# Substitutions in a nanobody against a Brevundimonas protease

A tryptophan on a β-strand, with an asparagine, an aspartate and an arginine nearby, marked the nanobody's site on the retropepsin-like aspartic protease from Brevundimonas. All structures and binding changes were computed, and none was measured experimentally.

Target: MGPEIWVSGPIIQIGMSGPGEASESLEALIDTGASTICIDRRVALRLGLQSVDQTTMEVADGSRIPSTIYAARVTIPELGFNDWERVAAIEMEHPSNRVLLGRSFLRHFITSYNGRDARFHYHRLGPPIYEDWDG

Starting nanobody: QVQLQESGGGLVQAGGSLRLSCAASGRTSSINDMAWFRQTPGKEREFVAAISSSDGSTLYADSVKGRLTISRGNAKNTVSLQMNVLKPDDTAVYYCAADTWDGGKGDTYWGQGTQVTVSS

Predicted complex (target, then binder):
Amino acid sequence: MGPEIWVSGPIIQIGMSGPGEASESLEALIDTGASTICIDRRVALRLGLQSVDQTTMEVADGSRIPSTIYAARVTIPELGFNDWERVAAIEMEHPSNRVLLGRSFLRHFITSYNGRDARFHYHRLGPPIYEDWDG
Amino acid sequence: QVQLQESGGGLVQAGGSLRLSCAASGRTSSINDMAWFRQTPGKEREFVAAISSSDGSTLYADSVKGRLTISRGNAKNTVSLQMNVLKPDDTAVYYCAADTWDGGKGDTYWGQGTQVTVSS
Repeated sequence: MGPEIWVSGPIIQIGMSGPGEASESLEALIDTGASTICIDRRVALRLGLQSVDQTTMEVADGSRIPSTIYAARVTIPELGFNDWERVAAIEMEHPSNRVLLGRSFLRHFITSYNGRDARFHYHRLGPPIYEDWDG
Repeated sequence: QVQLQESGGGLVQAGGSLRLSCAASGRTSSINDMAWFRQTPGKEREFVAAISSSDGSTLYADSVKGRLTISRGNAKNTVSLQMNVLKPDDTAVYYCAADTWDGGKGDTYWGQGTQVTVSS
């Protein structure tokens, strides 16, 4: 099992970039209620992200709208994470609002929350990347 | 601290196939994932496909789904891109990339690129 990591609260700083030179530093919320990583669609446009899937999402009035899933590089220094991930674009009320780090991200960890000190503990499942890629 | 070398590019007729390979050397234990990108002159690099080193999960751009397959290569520390049903629009320089985490720092390393040309 990988190293133990402690992070205060559910808010964490992440980096996000696409295939080009553009990158952004974003606040992200750890959110077990979300199935995937969610970003504001304007972030996807600014970073020039490449689409990898299409889906529909139900909005508050019951209607369904198209939503695009993108590939984005997600870097999280506190967690030693630097990987390409699926991110779903949603229309957020404020474009600077937090990224949601949902269950597709959390699948990499056993996560526990200590309510006494309001700290999350992350234990990475599986080893850090290889000494030997095929080994 | 990671070096990447692509191979397998060339000229192919539309509808044909190629297999690209990327060999990693150096601090390969630091690699979190490997990916393929492509670039045509005058345009920004495009994401093509990625494979996670932790669980082998894959991710493909819409434009290549069902035609291109990223996988672990047969040789040590390699990844490959099987390219089928090639179209002239697939003509590009293809780059291998590795995202790393080492010494508390994340980096991305790039290969030199290999040309793929698909004639109509």

Numbering runs sequentially along each chain and follows no antibody scheme. In the starting model, binder F37, F47, A50 and L59 surrounded that tryptophan, target W84. CDR1 and CDR3 hydrogen-bonded to target N82, and CDR3 also met target R73. Each mutant was compared with its parent, the best design at that point.

## N32V

N32V in CDR1 was predicted to impair binding severely. The asparagine had hydrogen-bonded to the backbone of target N82, which valine's side chain cannot do. That loss may have mattered, but the mutant had no reliable pose to inspect.

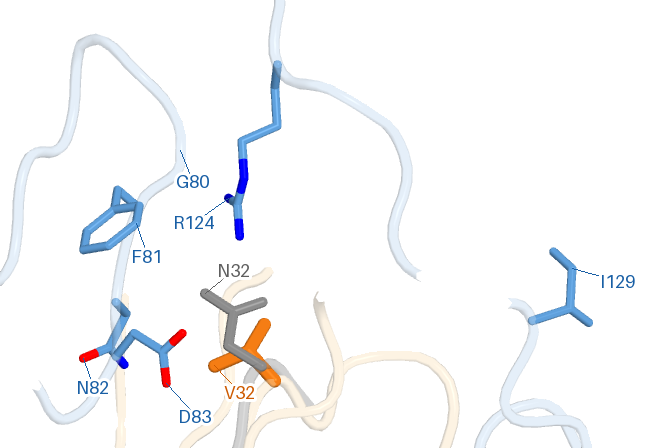
N32V near target N82 and R124, with the old side chain gray, the new one orange and target residues blue. Throughout, dashed lines are the polar contacts of just the one model drawn; only those that persist from model to model count as bonds in the text.

## T108H

Predicted binding fell sharply with T108H in CDR3. Threonine had rested against target R73 and hydrogen-bonded to it. The larger ring may have fitted poorly in this parent, although no dependable complex emerged to show it.

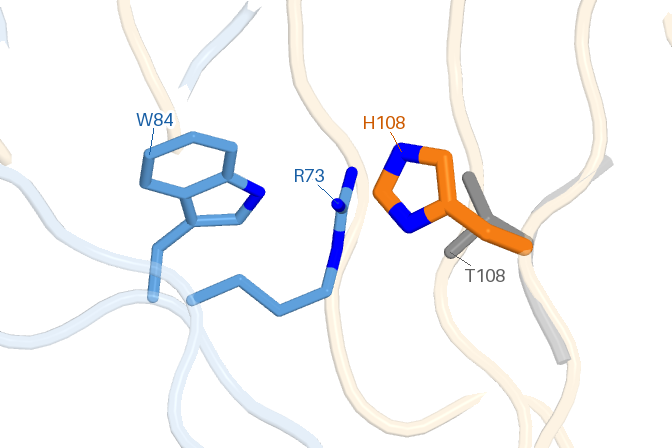
T108H laid onto the parent's pose, beside target R73 and W84.

## D107N/T108H

D107N/T108H was also predicted to impair binding greatly. Binder D107 had bonded to target N82 through its backbone, which asparagine could also do. The mutant could not be placed reliably, and since T108H alone had been so damaging, the effect of D107N remained unknown.

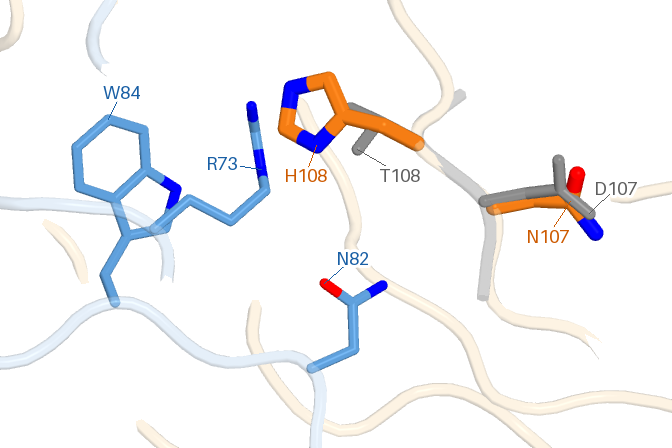
D107N/T108H superimposed on the parent's pose, with target R73, N82 and W84.

## D33Y/S53D/D107E

A large impairment of binding was predicted for D33Y/S53D/D107E. Binder D33 had bonded to the backbone of target W84, binder S53 had touched target W133, and binder D107 had bonded to target N82. Tyrosine removed a negative charge beside target D83 but added bulk, while the new aspartate put charge where an aromatic ring had been close. Without a trustworthy pose, the cause stayed unresolved.

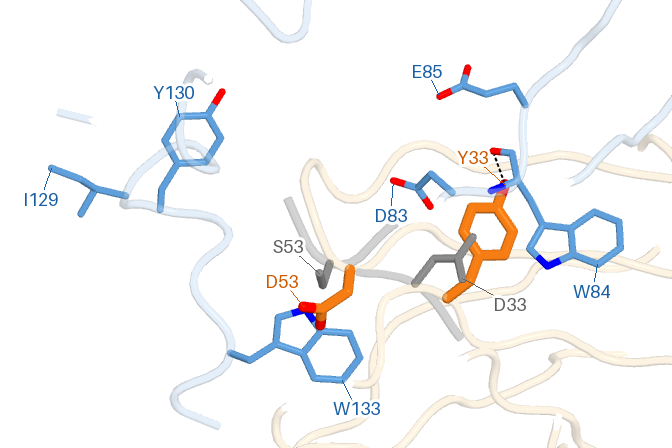
D33Y and S53D with target D83, W84 and W133.

## N32Q/D99Y

N32Q/D99Y was predicted to weaken binding drastically. Binder D99 in CDR3 had formed a salt bridge with target R73 and a hydrogen bond with target W84. Tyrosine may have crowded that space, or the longer glutamine may have missed the backbone of target N82. The modelled pose was too uncertain to tell.

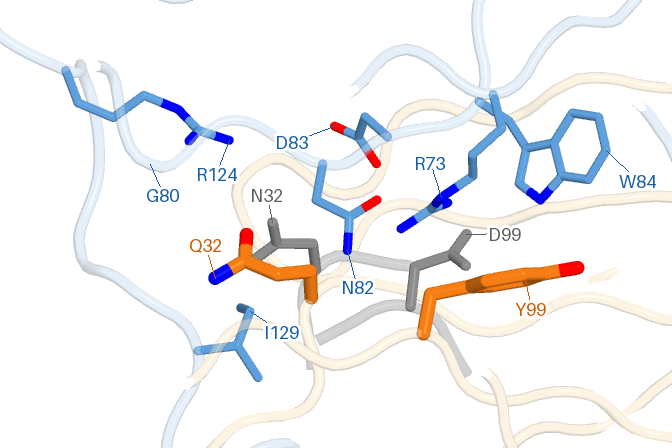
N32Q/D99Y among target R73, N82 and W84.

## T108E

T108E was predicted to impair binding. Glutamate still lay against target R73, replacing the hydrogen bond with a salt bridge, and binder S54 gained a hydrogen bond to target H108. These apparently favorable contacts did not explain the decline, a reminder that pairing charges need not help.

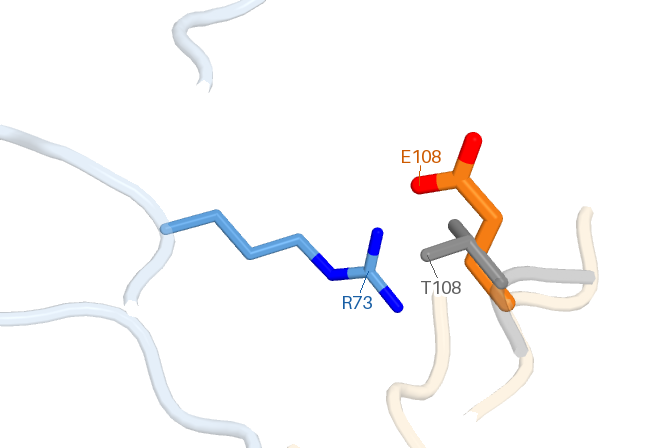
T108E beside target R73.

## T28F/N32L

With T28F/N32L in CDR1, computed binding suffered heavily. Binder T28 had made no steady target contact, whereas leucine, like valine earlier, could not supply the side-chain bond to target N82. That made N32L the likelier cause, though it was not tested alone and the pose was unreliable.

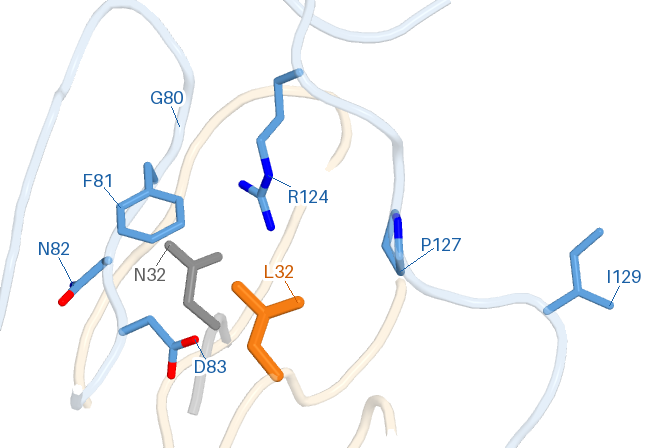
N32L near target N82 and R124.

## T108N

T108N was predicted to impair binding strongly. Asparagine is polar but lacks threonine's branched shape and methyl group, which perhaps suited target R73. No credible pose was found. The starting nanobody remained the parent.

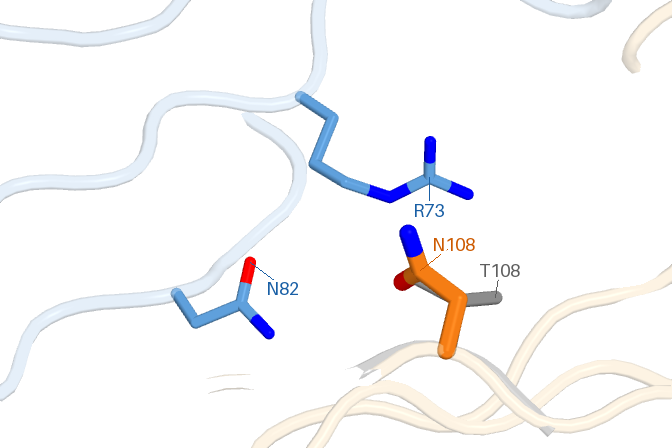
T108N overlaid on the parent's pose, near target R73 and N82.

## S53W/D99L

S53W/D99L was predicted to improve binding. Binder W53 in CDR2 kept serine's contact with target W133. Binder L99 gave up the salt bridge and hydrogen bond, instead nestling against target R73, N82, D83 and W84. Nonpolar packing and one less acid near target D83 may have helped, but neither substitution was tested alone. Both were carried forward.

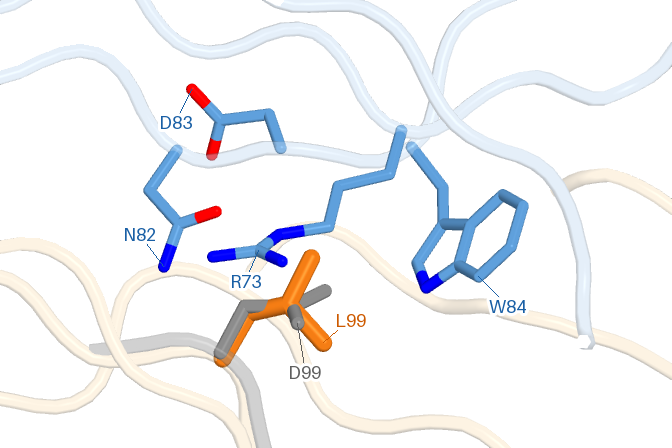
D99L among target R73, N82, D83 and W84.

## G26T

Predicted binding improved with G26T in CDR1. Neither residue touched the target steadily. Elsewhere, binder D62 gained packing against target S51, binder K65 lost its proximity to the like-charged target R86, and binder S57 lost a hydrogen bond to target R107. The contacts gave no clear explanation, though replacing glycine may have restrained the loop. T26 joined the parent.

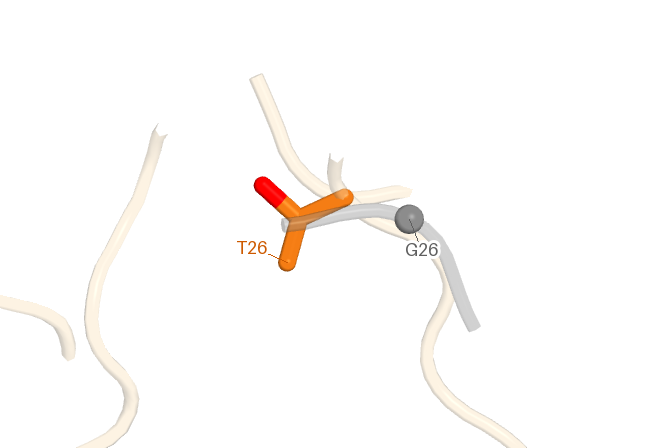
G26T, with no target residue close enough to draw.

## D33Q/G106A/T108H

D33Q/G106A/T108H left predicted binding about unchanged. Binder Q33 removed the like charge beside target D83 and kept the bond to the backbone of target W84. Binder A106 met target N82, and binder H108 lay against target R73 and W84, while binder A50 lost contact with that tryptophan. Histidine was therefore tolerated here, perhaps because its surroundings had changed. None of the three was retained.

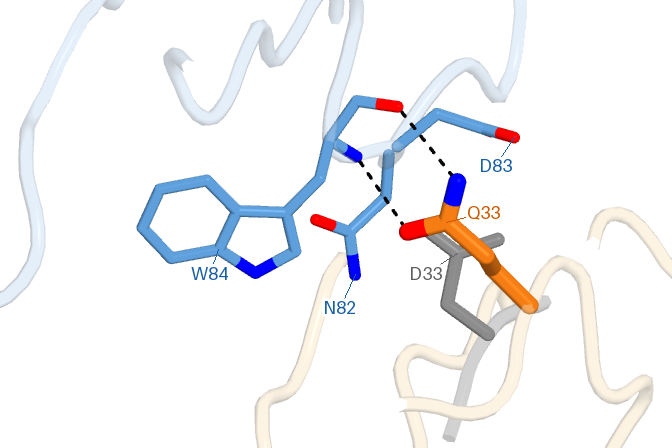
D33Q beside target N82, D83 and W84.

## L99W/G104L/G106R

L99W/G104L/G106R was predicted to impair binding severely. Binder L99 had fitted between target R73 and W84, while the two glycines had only grazed the target. All three substitutions added bulk to CDR3, and arginine brought positive charge toward target R73. Crowding or repulsion was plausible, but the complex could not be modelled with confidence.

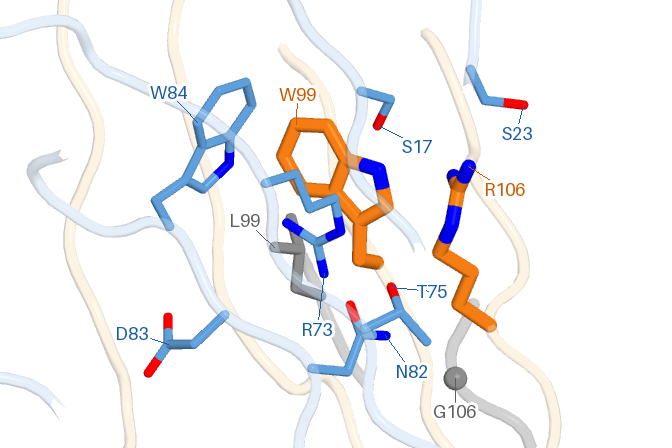
L99W and G106R near target R73, N82 and W84.

## I31T/D33Q/D107N

An improvement in binding was predicted for I31T/D33Q/D107N. Binder T31 gained a contact with target I129, and binder N107 kept its backbone bond to target N82. Binder Q33 again packed against target D83 and W84, preserving the hydrogen bond. Removing two acids may have eased repulsion enough to outweigh lost contacts with target P19, G80 and, from binder A50, W84. Credit could not be divided, and all three entered the parent.

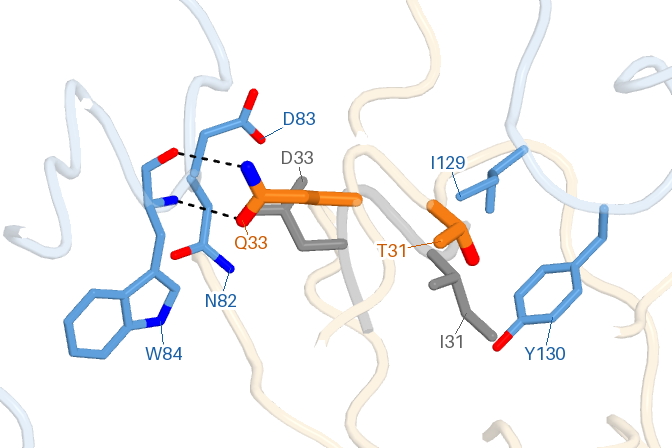
I31T and D33Q with target D83, W84 and I129.

## N32R

N32R made little difference to predicted binding. Asparagine had hydrogen-bonded to target N82 and R124. In a shifted pose, arginine formed a salt bridge with target E4 but lay against the like-charged target R124. Gains and losses may have cancelled, and the parent kept N32.

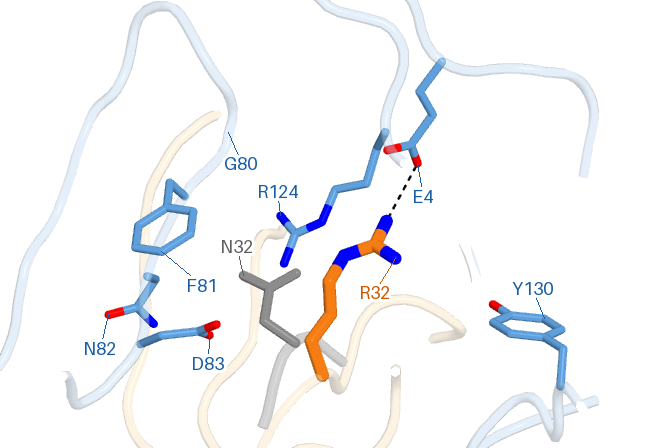
N32R near target E4, N82 and R124.

## I51L

I51L in CDR2 was predicted to be roughly neutral for binding. This position and binder R72 both lost contact with target W133, while binder A24 and M34 gained it, possibly compensating. The substitution was not kept.

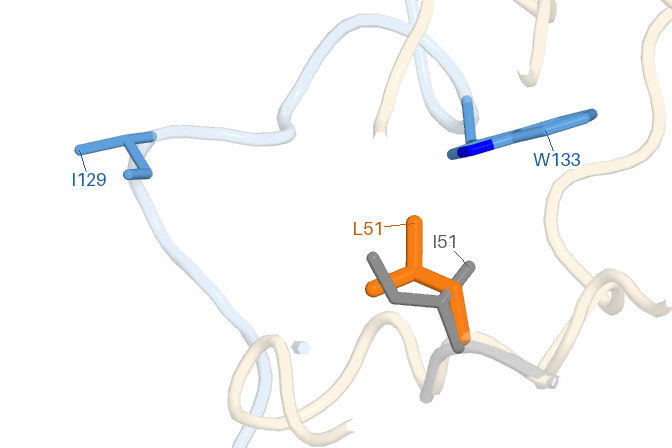
I51L with target I129 and W133.

## T31Y/L59R/G106F

Binding was predicted to deteriorate greatly with T31Y/L59R/G106F. Binder L59 had packed against target V52, A71, W84, E85 and R86, a partly nonpolar patch whose own arginine could repel another. The aromatic rings replaced small residues that had contacted target I129 and R73. Any of the three could have been responsible, and no reliable pose resulted.

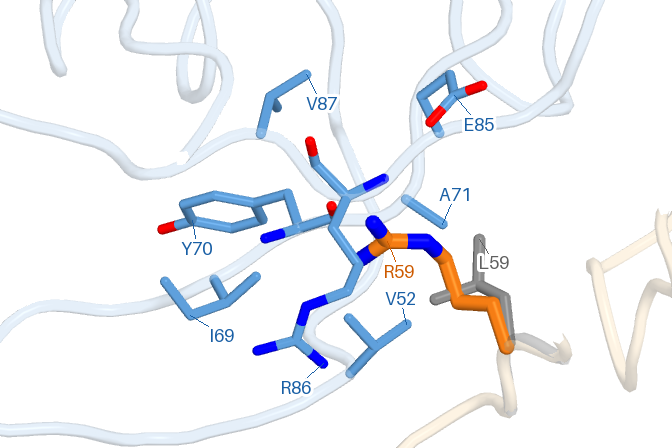
L59R placed on the parent's pose, near target V52, A71 and R86.

## The final design

The best design carried G26T/I31T/D33Q/S53W/D99L/D107N. It had a confidently modelled interface and was predicted to bind far better than the starting nanobody.

Final nanobody: QVQLQESGGGLVQAGGSLRLSCAASTRTSSTNQMAWFRQTPGKEREFVAAISWSDGSTLYADSVKGRLTISRGNAKNTVSLQMNVLKPDDTAVYYCAALTWDGGKGNTYWGQGTQVTVSS

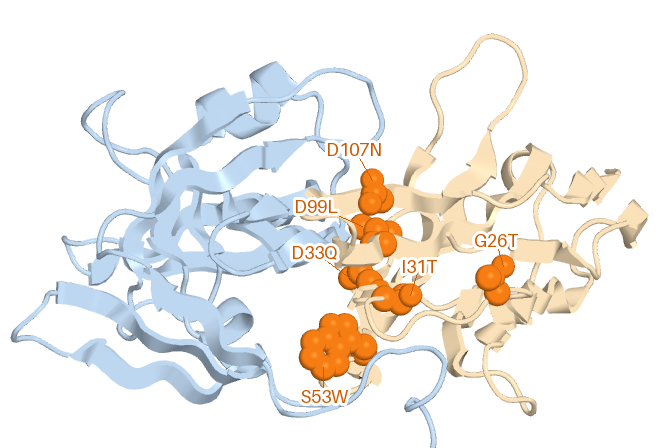
The final complex, with the target pale blue, the binder pale orange and substituted side chains as orange spheres.

The predictions favored a binder that surrounded target W84 with nonpolar side chains, here F37, F47, L59 and L99. They also favored neutral polar residues at binder positions 31, 33 and 107, although these arrived together. Target N82 was held by binder N32 and the backbones of T100 and N107. At the edges, binder W53 ended up against target P127 and I129, and binder W101 covered target P77, G80 and F81. Binder D55 and K65 paired with target R107 and D53, and binder D62 bonded to target S51, but these three were never varied.

The predictions argued against aliphatic residues at binder position 32, and no replacement for T108 brought an improvement. More tentatively, because they came only in combinations, aromatics at binder position 99, arginine at 59 and large side chains at 106 were also disfavored.